Engineer: The target is the archaeal UPF0235 protein GX369_00725: MALSTVLRTVQGGTEIDIMVTPNAKEPSIGEVDEWRHRLAIKVRAVPSEGRANREVCKLLQDILGQKVEILRGALDRHKTIMVPLEEDEVREKLEEALAQRR

The starting nanobody is: DVQLVESGGGLVQPGGSLRLSCAASGRIDSLNMTGWFRQAPGKEREFIGAIGLLFGITYYALSEYGRFTISRDNSKNTLYLQMNSLRPEDTAVYYCAASDVFAVDEPEYYDYWGQGTLVTVSS

Folding the sequences together gives this model.
Amino acid sequence: MALSTVLRTVQGGTEIDIMVTPNAKEPSIGEVDEWRHRLAIKVRAVPSEGRANREVCKLLQDILGQKVEILRGALDRHKTIMVPLEEDEVREKLEEALAQRR
Amino acid sequence: DVQLVESGGGLVQPGGSLRLSCAASGRIDSLNMTGWFRQAPGKEREFIGAIGLLFGITYYALSEYGRFTISRDNSKNTLYLQMNSLRPEDTAVYYCAASDVFAVDEPEYYDYWGQGTLVTVSS
Repeated sequence: MALSTVLRTVQGGTEIDIMVTPNAKEPSIGEVDEWRHRLAIKVRAVPSEGRANREVCKLLQDILGQKVEILRGALDRHKTIMVPLEEDEVREKLEEALAQRR
Repeated sequence: DVQLVESGGGLVQPGGSLRLSCAASGRIDSLNMTGWFRQAPGKEREFIGAIGLLFGITYYALSEYGRFTISRDNSKNTLYLQMNSLRPEDTAVYYCAASDVFAVDEPEYYDYWGQGTLVTVSS
């Protein structure tokens, strides 16, 4: 349900709107911020650093089983991720990851 | 193993243009990012720009905004750097780099490096 507000089907794949939170102990997927329409992702590094981008992309690659790129916001805590998967597949994998957290 | 070979360096006058090429070969299916760095004498290696291999999204160092353009020919596995309005300060060895994981401006995250091509900008 909430994931529909952060996913967007586009030519060639799916966009994922995220919000990056720094200073976590470990990289992890968080909850959807329904007000901002962004999926929370926690990282160890400051969001504007290349290390934060690497942590985000590595985490999402592990969850989605596919390499990703940052379409917008590489230097911003608000980022848009691009992945070459259908939206339903992305939703399913993200739901699995969120369920395993709980 | 991935091999990267830069070419196209040389002597060019100030204000001139030059296009560098980087041919990639070997086990290139694992690559996620390719980019350009440079190192002038006595300076640290400096990020110029990078391009993602899935969607072709480009990233540039702010200091190079507007003068340099990165592009890629997927059919030839070749990365290009178009340099315009060259200045003596652009004199450096230019390196092509590639990474299996997403990386932008941090050279420590690039797994593979070419040997470099020298660009000299002088009258």

Analyst: All structures and binding outcomes here are computed, not measured.

Engineer: The first trial swaps binder leucine 54 to tyrosine, numbering sequentially along each chain. Leu54 rests against target Lys67, Val68 and Glu69, with a backbone hydrogen bond to Glu69. How does binding change?

Analyst: The swap erodes predicted binding, so the starting design remains the reference. The variant has no reliable bound structure to inspect, but the ring may be too bulky so close to the target's strand.

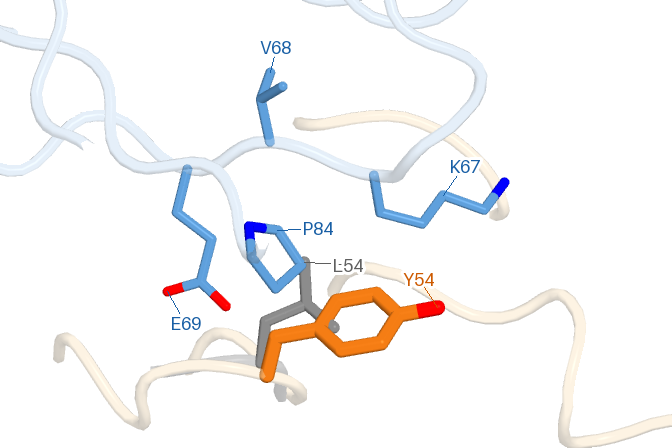
Leucine 54 to tyrosine, with the old side chain gray, the new one orange, and target Lys67, Val68, Glu69 and Pro84 blue. In every panel, a dashed line is a polar contact in that particular model; the text counts only contacts that most of the models share.

Engineer: In the binder's CDR1, Asn32 touches target Lys67. What would you expect from asparagine 32 to tyrosine?

Analyst: Expect much stronger binding, probably. Tyr32 keeps the Lys67 contact and adds a hydrogen bond to the backbone of target Val68, although binder Tyr109 stops packing against target Arg51. The longer side chain likely carries its hydroxyl to a partner that asparagine cannot reach. This becomes the reference.

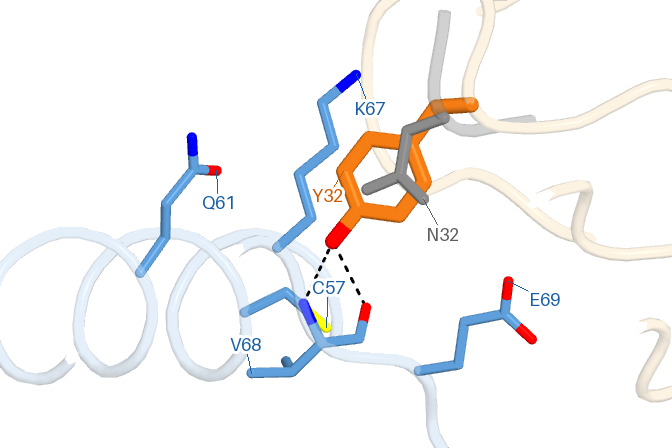
Asparagine 32 to tyrosine, beside target Cys57, Gln61, Lys67, Val68 and Glu69.

Engineer: Phe55 in CDR2 lies against target Glu69, Met82, Val83 and Pro84, with a backbone hydrogen bond to Glu69. Should I expect phenylalanine 55 to tyrosine to boost binding?

Analyst: No, expect essentially no change. Tyr55 retains those contacts and adds hydrogen bonds to the target backbone at Gly12 and Val83. These may only repay the cost of taking the hydroxyl out of water. The reference keeps Phe55.

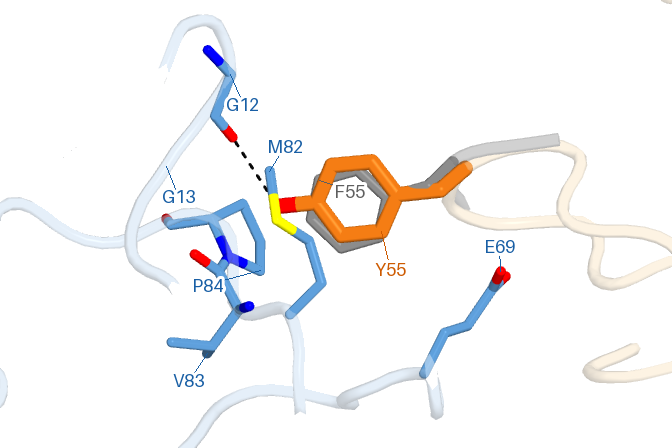
Phenylalanine 55 to tyrosine, near target Gly12, Glu69, Met82, Val83 and Pro84.

Engineer: Binder Leu54 now touches target Lys67, Val68, Glu69 and Pro84, while Tyr109 in CDR3 meets target Arg54. What is the net effect of leucine 54 to isoleucine with tyrosine 109 to valine?

Analyst: A net gain in predicted binding, and both swaps enter the reference. Ile54 loses the Val68 contact but keeps the rest, and Val109 still meets Arg54. Binder Ile57 gains a backbone hydrogen bond to target Glu69, and both it and binder Tyr59 now pack against target Ile70. CDR2 may sit better along the strand, but neither swap can be credited alone.

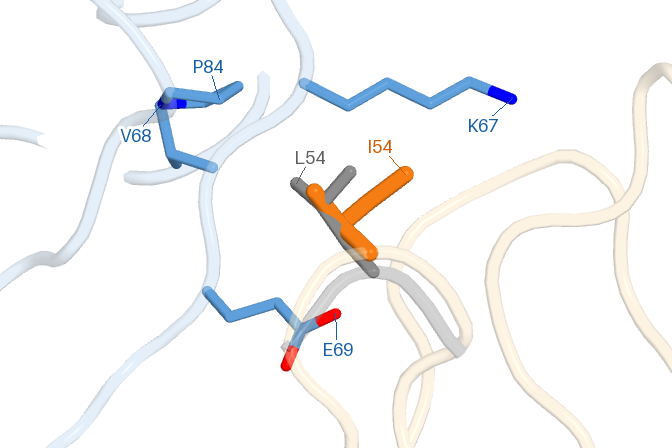
Leucine 54 to isoleucine, with target Lys67, Val68, Glu69 and Pro84.

Engineer: Ser30 in CDR1 makes a backbone hydrogen bond to target Lys67. Would you label serine 30 to arginine a gain, a loss or neutral?

Analyst: Neutral, as modelled. Arg30 makes the same bond and adds nothing, which suggests that the main chain does the work here. Ser30 stays.

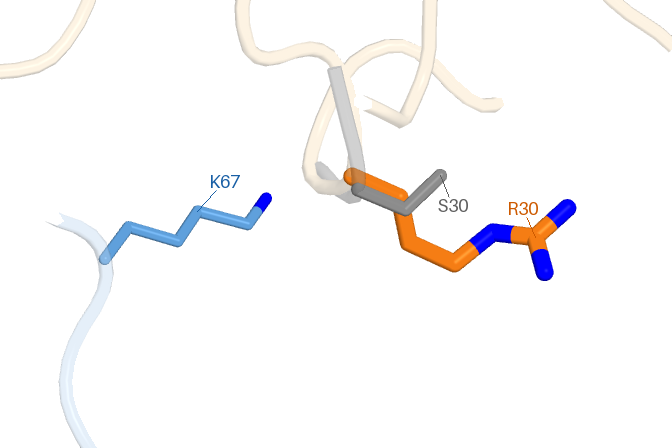
Serine 30 to arginine, beside target Lys67.

Engineer: Val104 in CDR3 has no consistent contact with the target. Briefly, what does valine 104 to tyrosine do?

Analyst: It boosts predicted binding and joins the reference. Tyr104 reaches target Gly50, Ala74 and Leu75. Nearby, binder Phe102 gains packing against target Arg54, and binder Glu106 against target Arg51. The larger ring probably spans a gap between the target's helix and loop that valine leaves open.

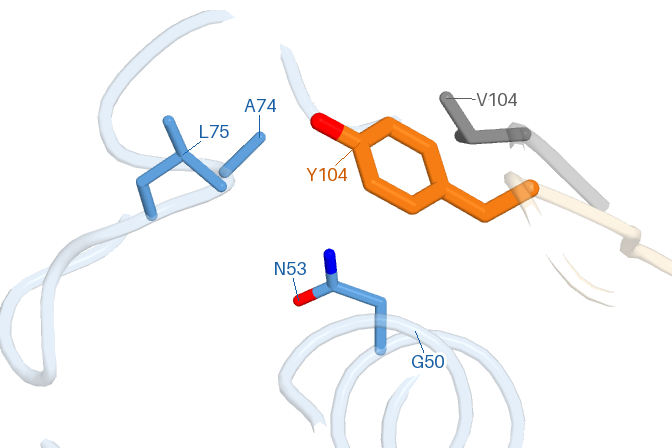
Valine 104 to tyrosine, among target Gly50, Asn53, Ala74 and Leu75.

Engineer: Gly52 in CDR2 only grazes target Glu69. What should I expect from glycine 52 to arginine?

Analyst: Most likely far weaker binding, so Gly52 stays. No dependable complex emerges. Although arginine could in principle pair with glutamate, there is probably no room for a side chain without displacing CDR2.

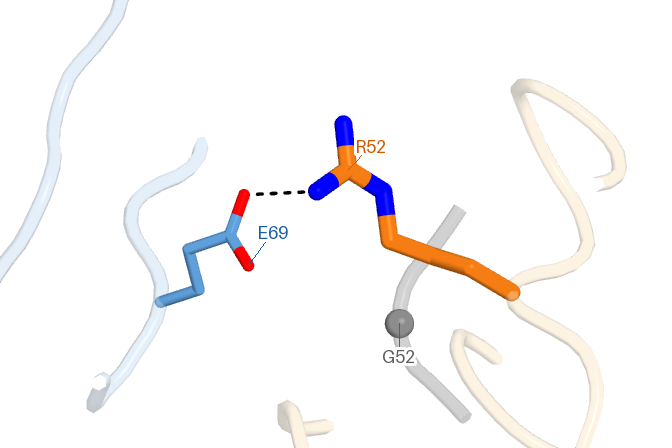
Glycine 52 to arginine, beside target Glu69.

Engineer: At that same glancing contact with target Glu69, should I expect glycine 52 to proline to improve binding?

Analyst: No, expect a steep decline. Again the binder cannot be placed with confidence. Proline adds bulk and restricts the backbone, so both swaps suggest that the loop needs glycine's small size or conformational freedom. The reference is unchanged.

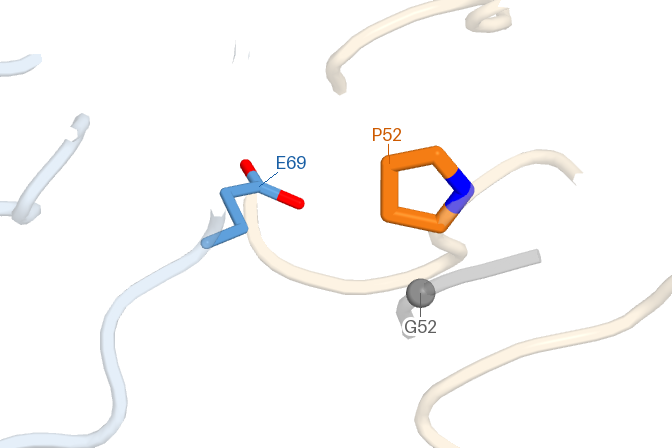
Glycine 52 to proline, beside target Glu69.

Engineer: Binder Ile57 touches target Glu69, Ile70 and Leu71, and binder Phe102 touches target Asn53, Arg54, Cys57 and Ile70. What is the net effect of isoleucine 57 to tyrosine plus phenylalanine 102 to glutamate?

Analyst: A large net loss in predicted binding, and neither is kept. Tyr57 trades Ile70 for target Met82, while Glu102 retains only Arg54 and Cys57. Contacts shift elsewhere too: binder Glu106 gains a salt bridge to target Arg51, but binder Ser30 loses its bond to target Lys67. Putting a charge on a partly hydrophobic patch is a plausible cause, though this trial cannot separate the swaps.

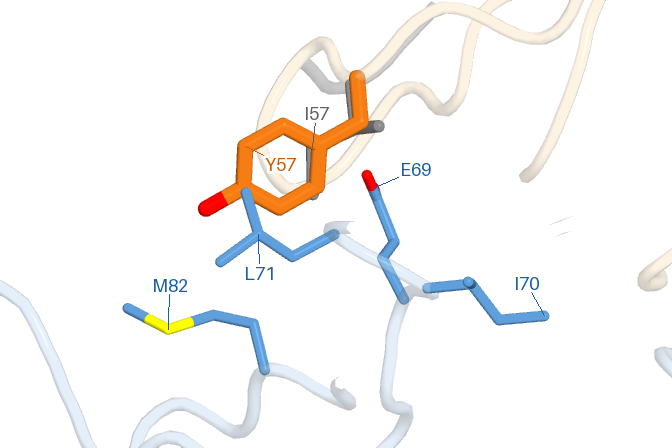
Isoleucine 57 to tyrosine, with target Glu69, Ile70, Leu71 and Met82.

Engineer: Binder Tyr32 lies against target Lys67 and Val68 and hydrogen bonds to the Val68 backbone. Is tyrosine 32 to phenylalanine a gain, a loss or neutral?

Analyst: A large predicted loss, so Tyr32 stays. Phe32 touches target Lys67 and Glu69 but cannot make that bond. Binder Leu53 also loses its backbone bond to Glu69, and binder Ile54 its packing against target Glu69 and Pro84. Without the hydroxyl as a tether, the ring may shift and disturb CDR2.

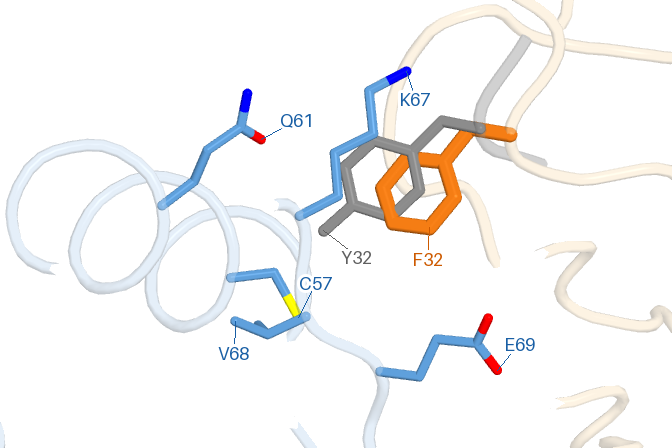
Tyrosine 32 to phenylalanine, near target Cys57, Gln61, Lys67, Val68 and Glu69.

Engineer: Binder Tyr59 touches target Ile70 and Ala74 and hydrogen bonds to the Ile70 backbone. Binder Glu106 touches target Gly50 and Arg51 and forms a salt bridge with Arg54. How does tyrosine 59 to arginine with glutamate 106 to aspartate change binding?

Analyst: The pair sharply erodes predicted binding and is not carried forward. The hydrogen bond and salt bridge both survive, but Arg59 no longer packs against Ile70, and the shorter Asp106 loses Gly50 and Arg51. Lost packing at either position could be responsible.

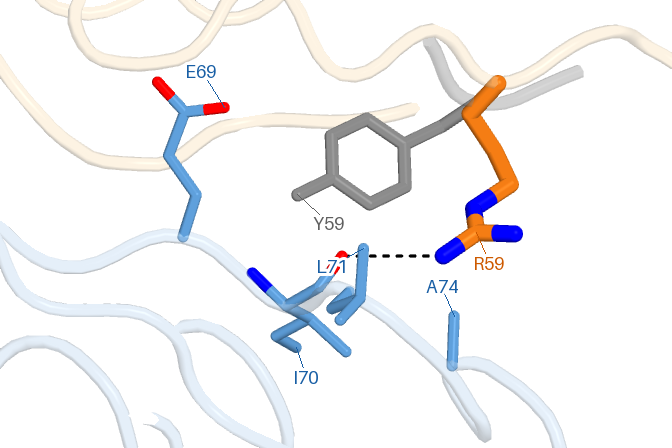
Tyrosine 59 to arginine, with target Glu69, Ile70, Leu71 and Ala74.

Engineer: What would you expect from phenylalanine 102 to tyrosine, where the binder's ring meets target Asn53, Arg54, Cys57 and Ile70?

Analyst: Expect roughly unchanged binding. Tyr102 touches the same residues, so the ring seems to supply the packing while the hydroxyl is merely tolerated. The reference keeps Phe102.

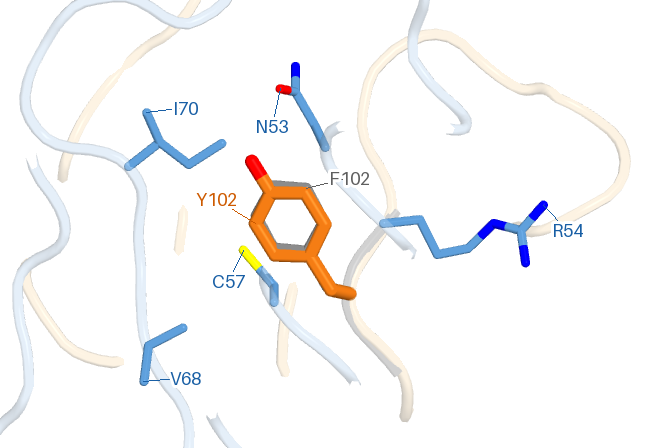
Phenylalanine 102 to tyrosine, among target Asn53, Arg54, Cys57, Val68 and Ile70.

Engineer: Back at binder Tyr32, which contacts target Lys67 and Val68, should I expect a boost from tyrosine 32 to alanine?

Analyst: No, expect a decline, and Tyr32 stays. Ala32 touches only Lys67. Binder Ile57 and Tyr59 lose their packing against target Ile70, and Ile57 its bond to target Glu69. Meanwhile, binder Ser99 and Val101 pick up contacts on the target's helix. That compensation, or the absence of an untethered ring, may be why alanine costs less than phenylalanine.

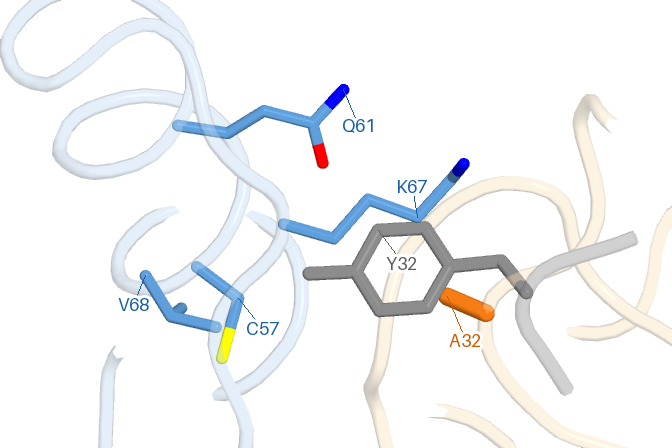
Tyrosine 32 to alanine, near target Cys57, Gln61, Lys67 and Val68.

Engineer: Take tyrosine 32 to glutamine together with phenylalanine 55 to glycine. The first binder ring covers target Lys67 and Val68, and the second Glu69, Met82, Val83 and Pro84. What is the net effect?

Analyst: A large net loss in predicted binding, leaving the reference as it is. There is no trustworthy bound structure from which to read contacts. Removing both rings probably strips away much of the packing, but each swap's share is unknown.

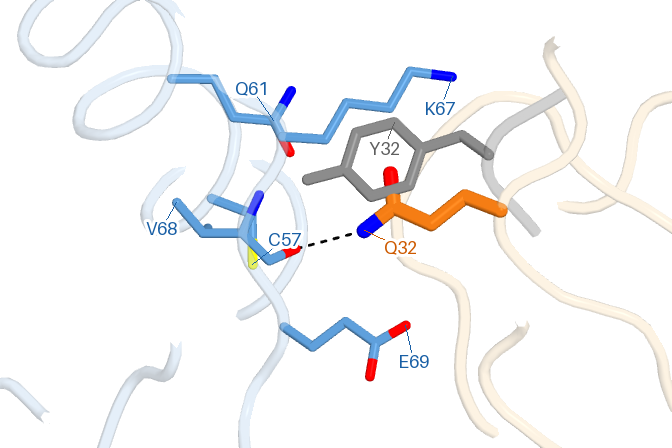
Tyrosine 32 to glutamine, beside target Cys57, Gln61, Lys67, Val68 and Glu69.

Engineer: Leu53 in CDR2 makes a backbone hydrogen bond to target Glu69. Label leucine 53 to asparagine as gain, loss or neutral.

Analyst: Neutral, by prediction. The asparagine preserves that bond, and since neither side chain packs against the target, its identity probably matters little. Leu53 stays.

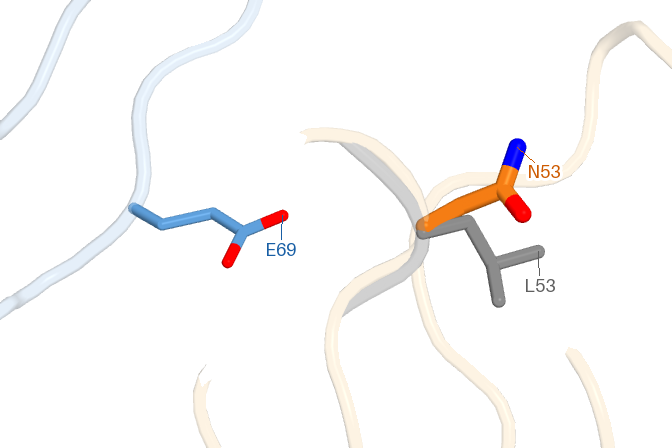
Leucine 53 to asparagine, beside target Glu69.

Engineer: In CDR1, Ile28 makes no lasting target contact, while Tyr32 meets target Lys67 and Val68. What does isoleucine 28 to threonine plus tyrosine 32 to alanine do to binding?

Analyst: It greatly erodes predicted binding, and neither swap is kept. Thr28 also has no steady contact, Ala32 touches only Lys67, and the other shifts match those with alanine alone. The contacts do not explain why the pair fares worse.

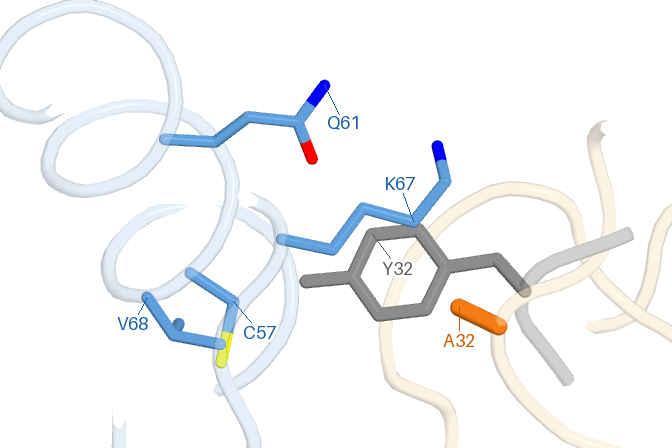
Tyrosine 32 to alanine, with target Cys57, Gln61, Lys67 and Val68.

Engineer: What would you expect from tyrosine 59 to arginine by itself? The binder's ring rests on target Ile70 and Ala74, with a hydrogen bond to the Ile70 backbone.

Analyst: Expect much weaker binding, likely, so Tyr59 stays. Arg59 bonds to the target backbone at both Ile70 and Leu71 and still touches Ala74, but loses the Ile70 packing. Binder Tyr104 also loses target Gly50, and binder Glu106 loses target Arg51. This swap is thus costly even without aspartate at 106, apparently because an extra hydrogen bond cannot replace the ring's fit.

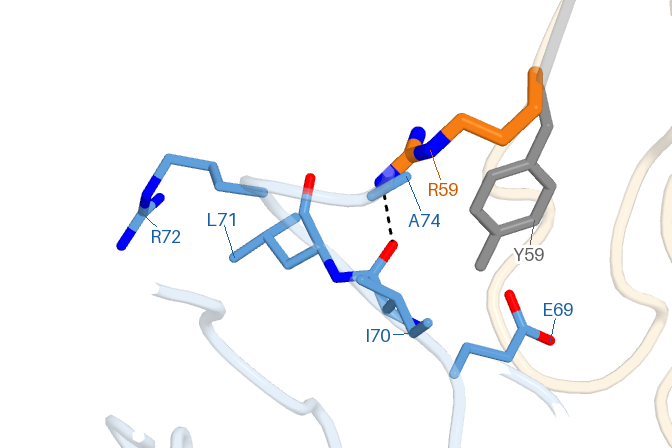
Tyrosine 59 to arginine, near target Glu69, Ile70, Leu71, Arg72 and Ala74.

Engineer: Which design is best overall?

Analyst: The one combining asparagine 32 to tyrosine, leucine 54 to isoleucine, valine 104 to tyrosine and tyrosine 109 to valine. Its interface is confidently modelled, and it is predicted to bind far better than the start. Its sequence is: DVQLVESGGGLVQPGGSLRLSCAASGRIDSLYMTGWFRQAPGKEREFIGAIGLIFGITYYALSEYGRFTISRDNSKNTLYLQMNSLRPEDTAVYYCAASDVFAYDEPEVYDYWGQGTLVTVSS

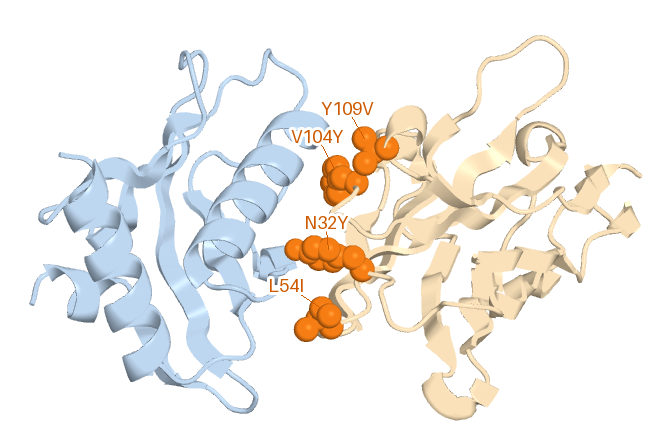
The whole final complex, with the target pale blue, the binder pale orange and side chains that differ from the start as orange spheres.

Engineer: What does this target want from a binder?

Analyst: The predictions favor backbone hydrogen bonds backed by close packing along target Lys67 to Leu71. On the binder, that means tyrosine at 32, bonding to the target's Val68 backbone, and tyrosine at 59, covering target Ile70. Between them, they favor glycine at 52, an aliphatic residue at 54, and phenylalanine or tyrosine at 55, with Ile57 also lying along the strand.

Against the target's helix and nearby loop, they favor an aromatic ring at binder position 102 and tyrosine at 104. Binder Glu106 and Val109 both meet target Arg54, though neither is varied alone. Binder positions 30 and 53 make only backbone bonds and tolerate the swaps tried.

The predictions argue against replacing Gly52, putting a bulky ring at 54, dropping the hydroxyl at 32, or exchanging a ring for a charge at 59 and possibly 102. Extra hydrogen bonds are no guarantee of better predicted binding, especially when they come at the expense of packing.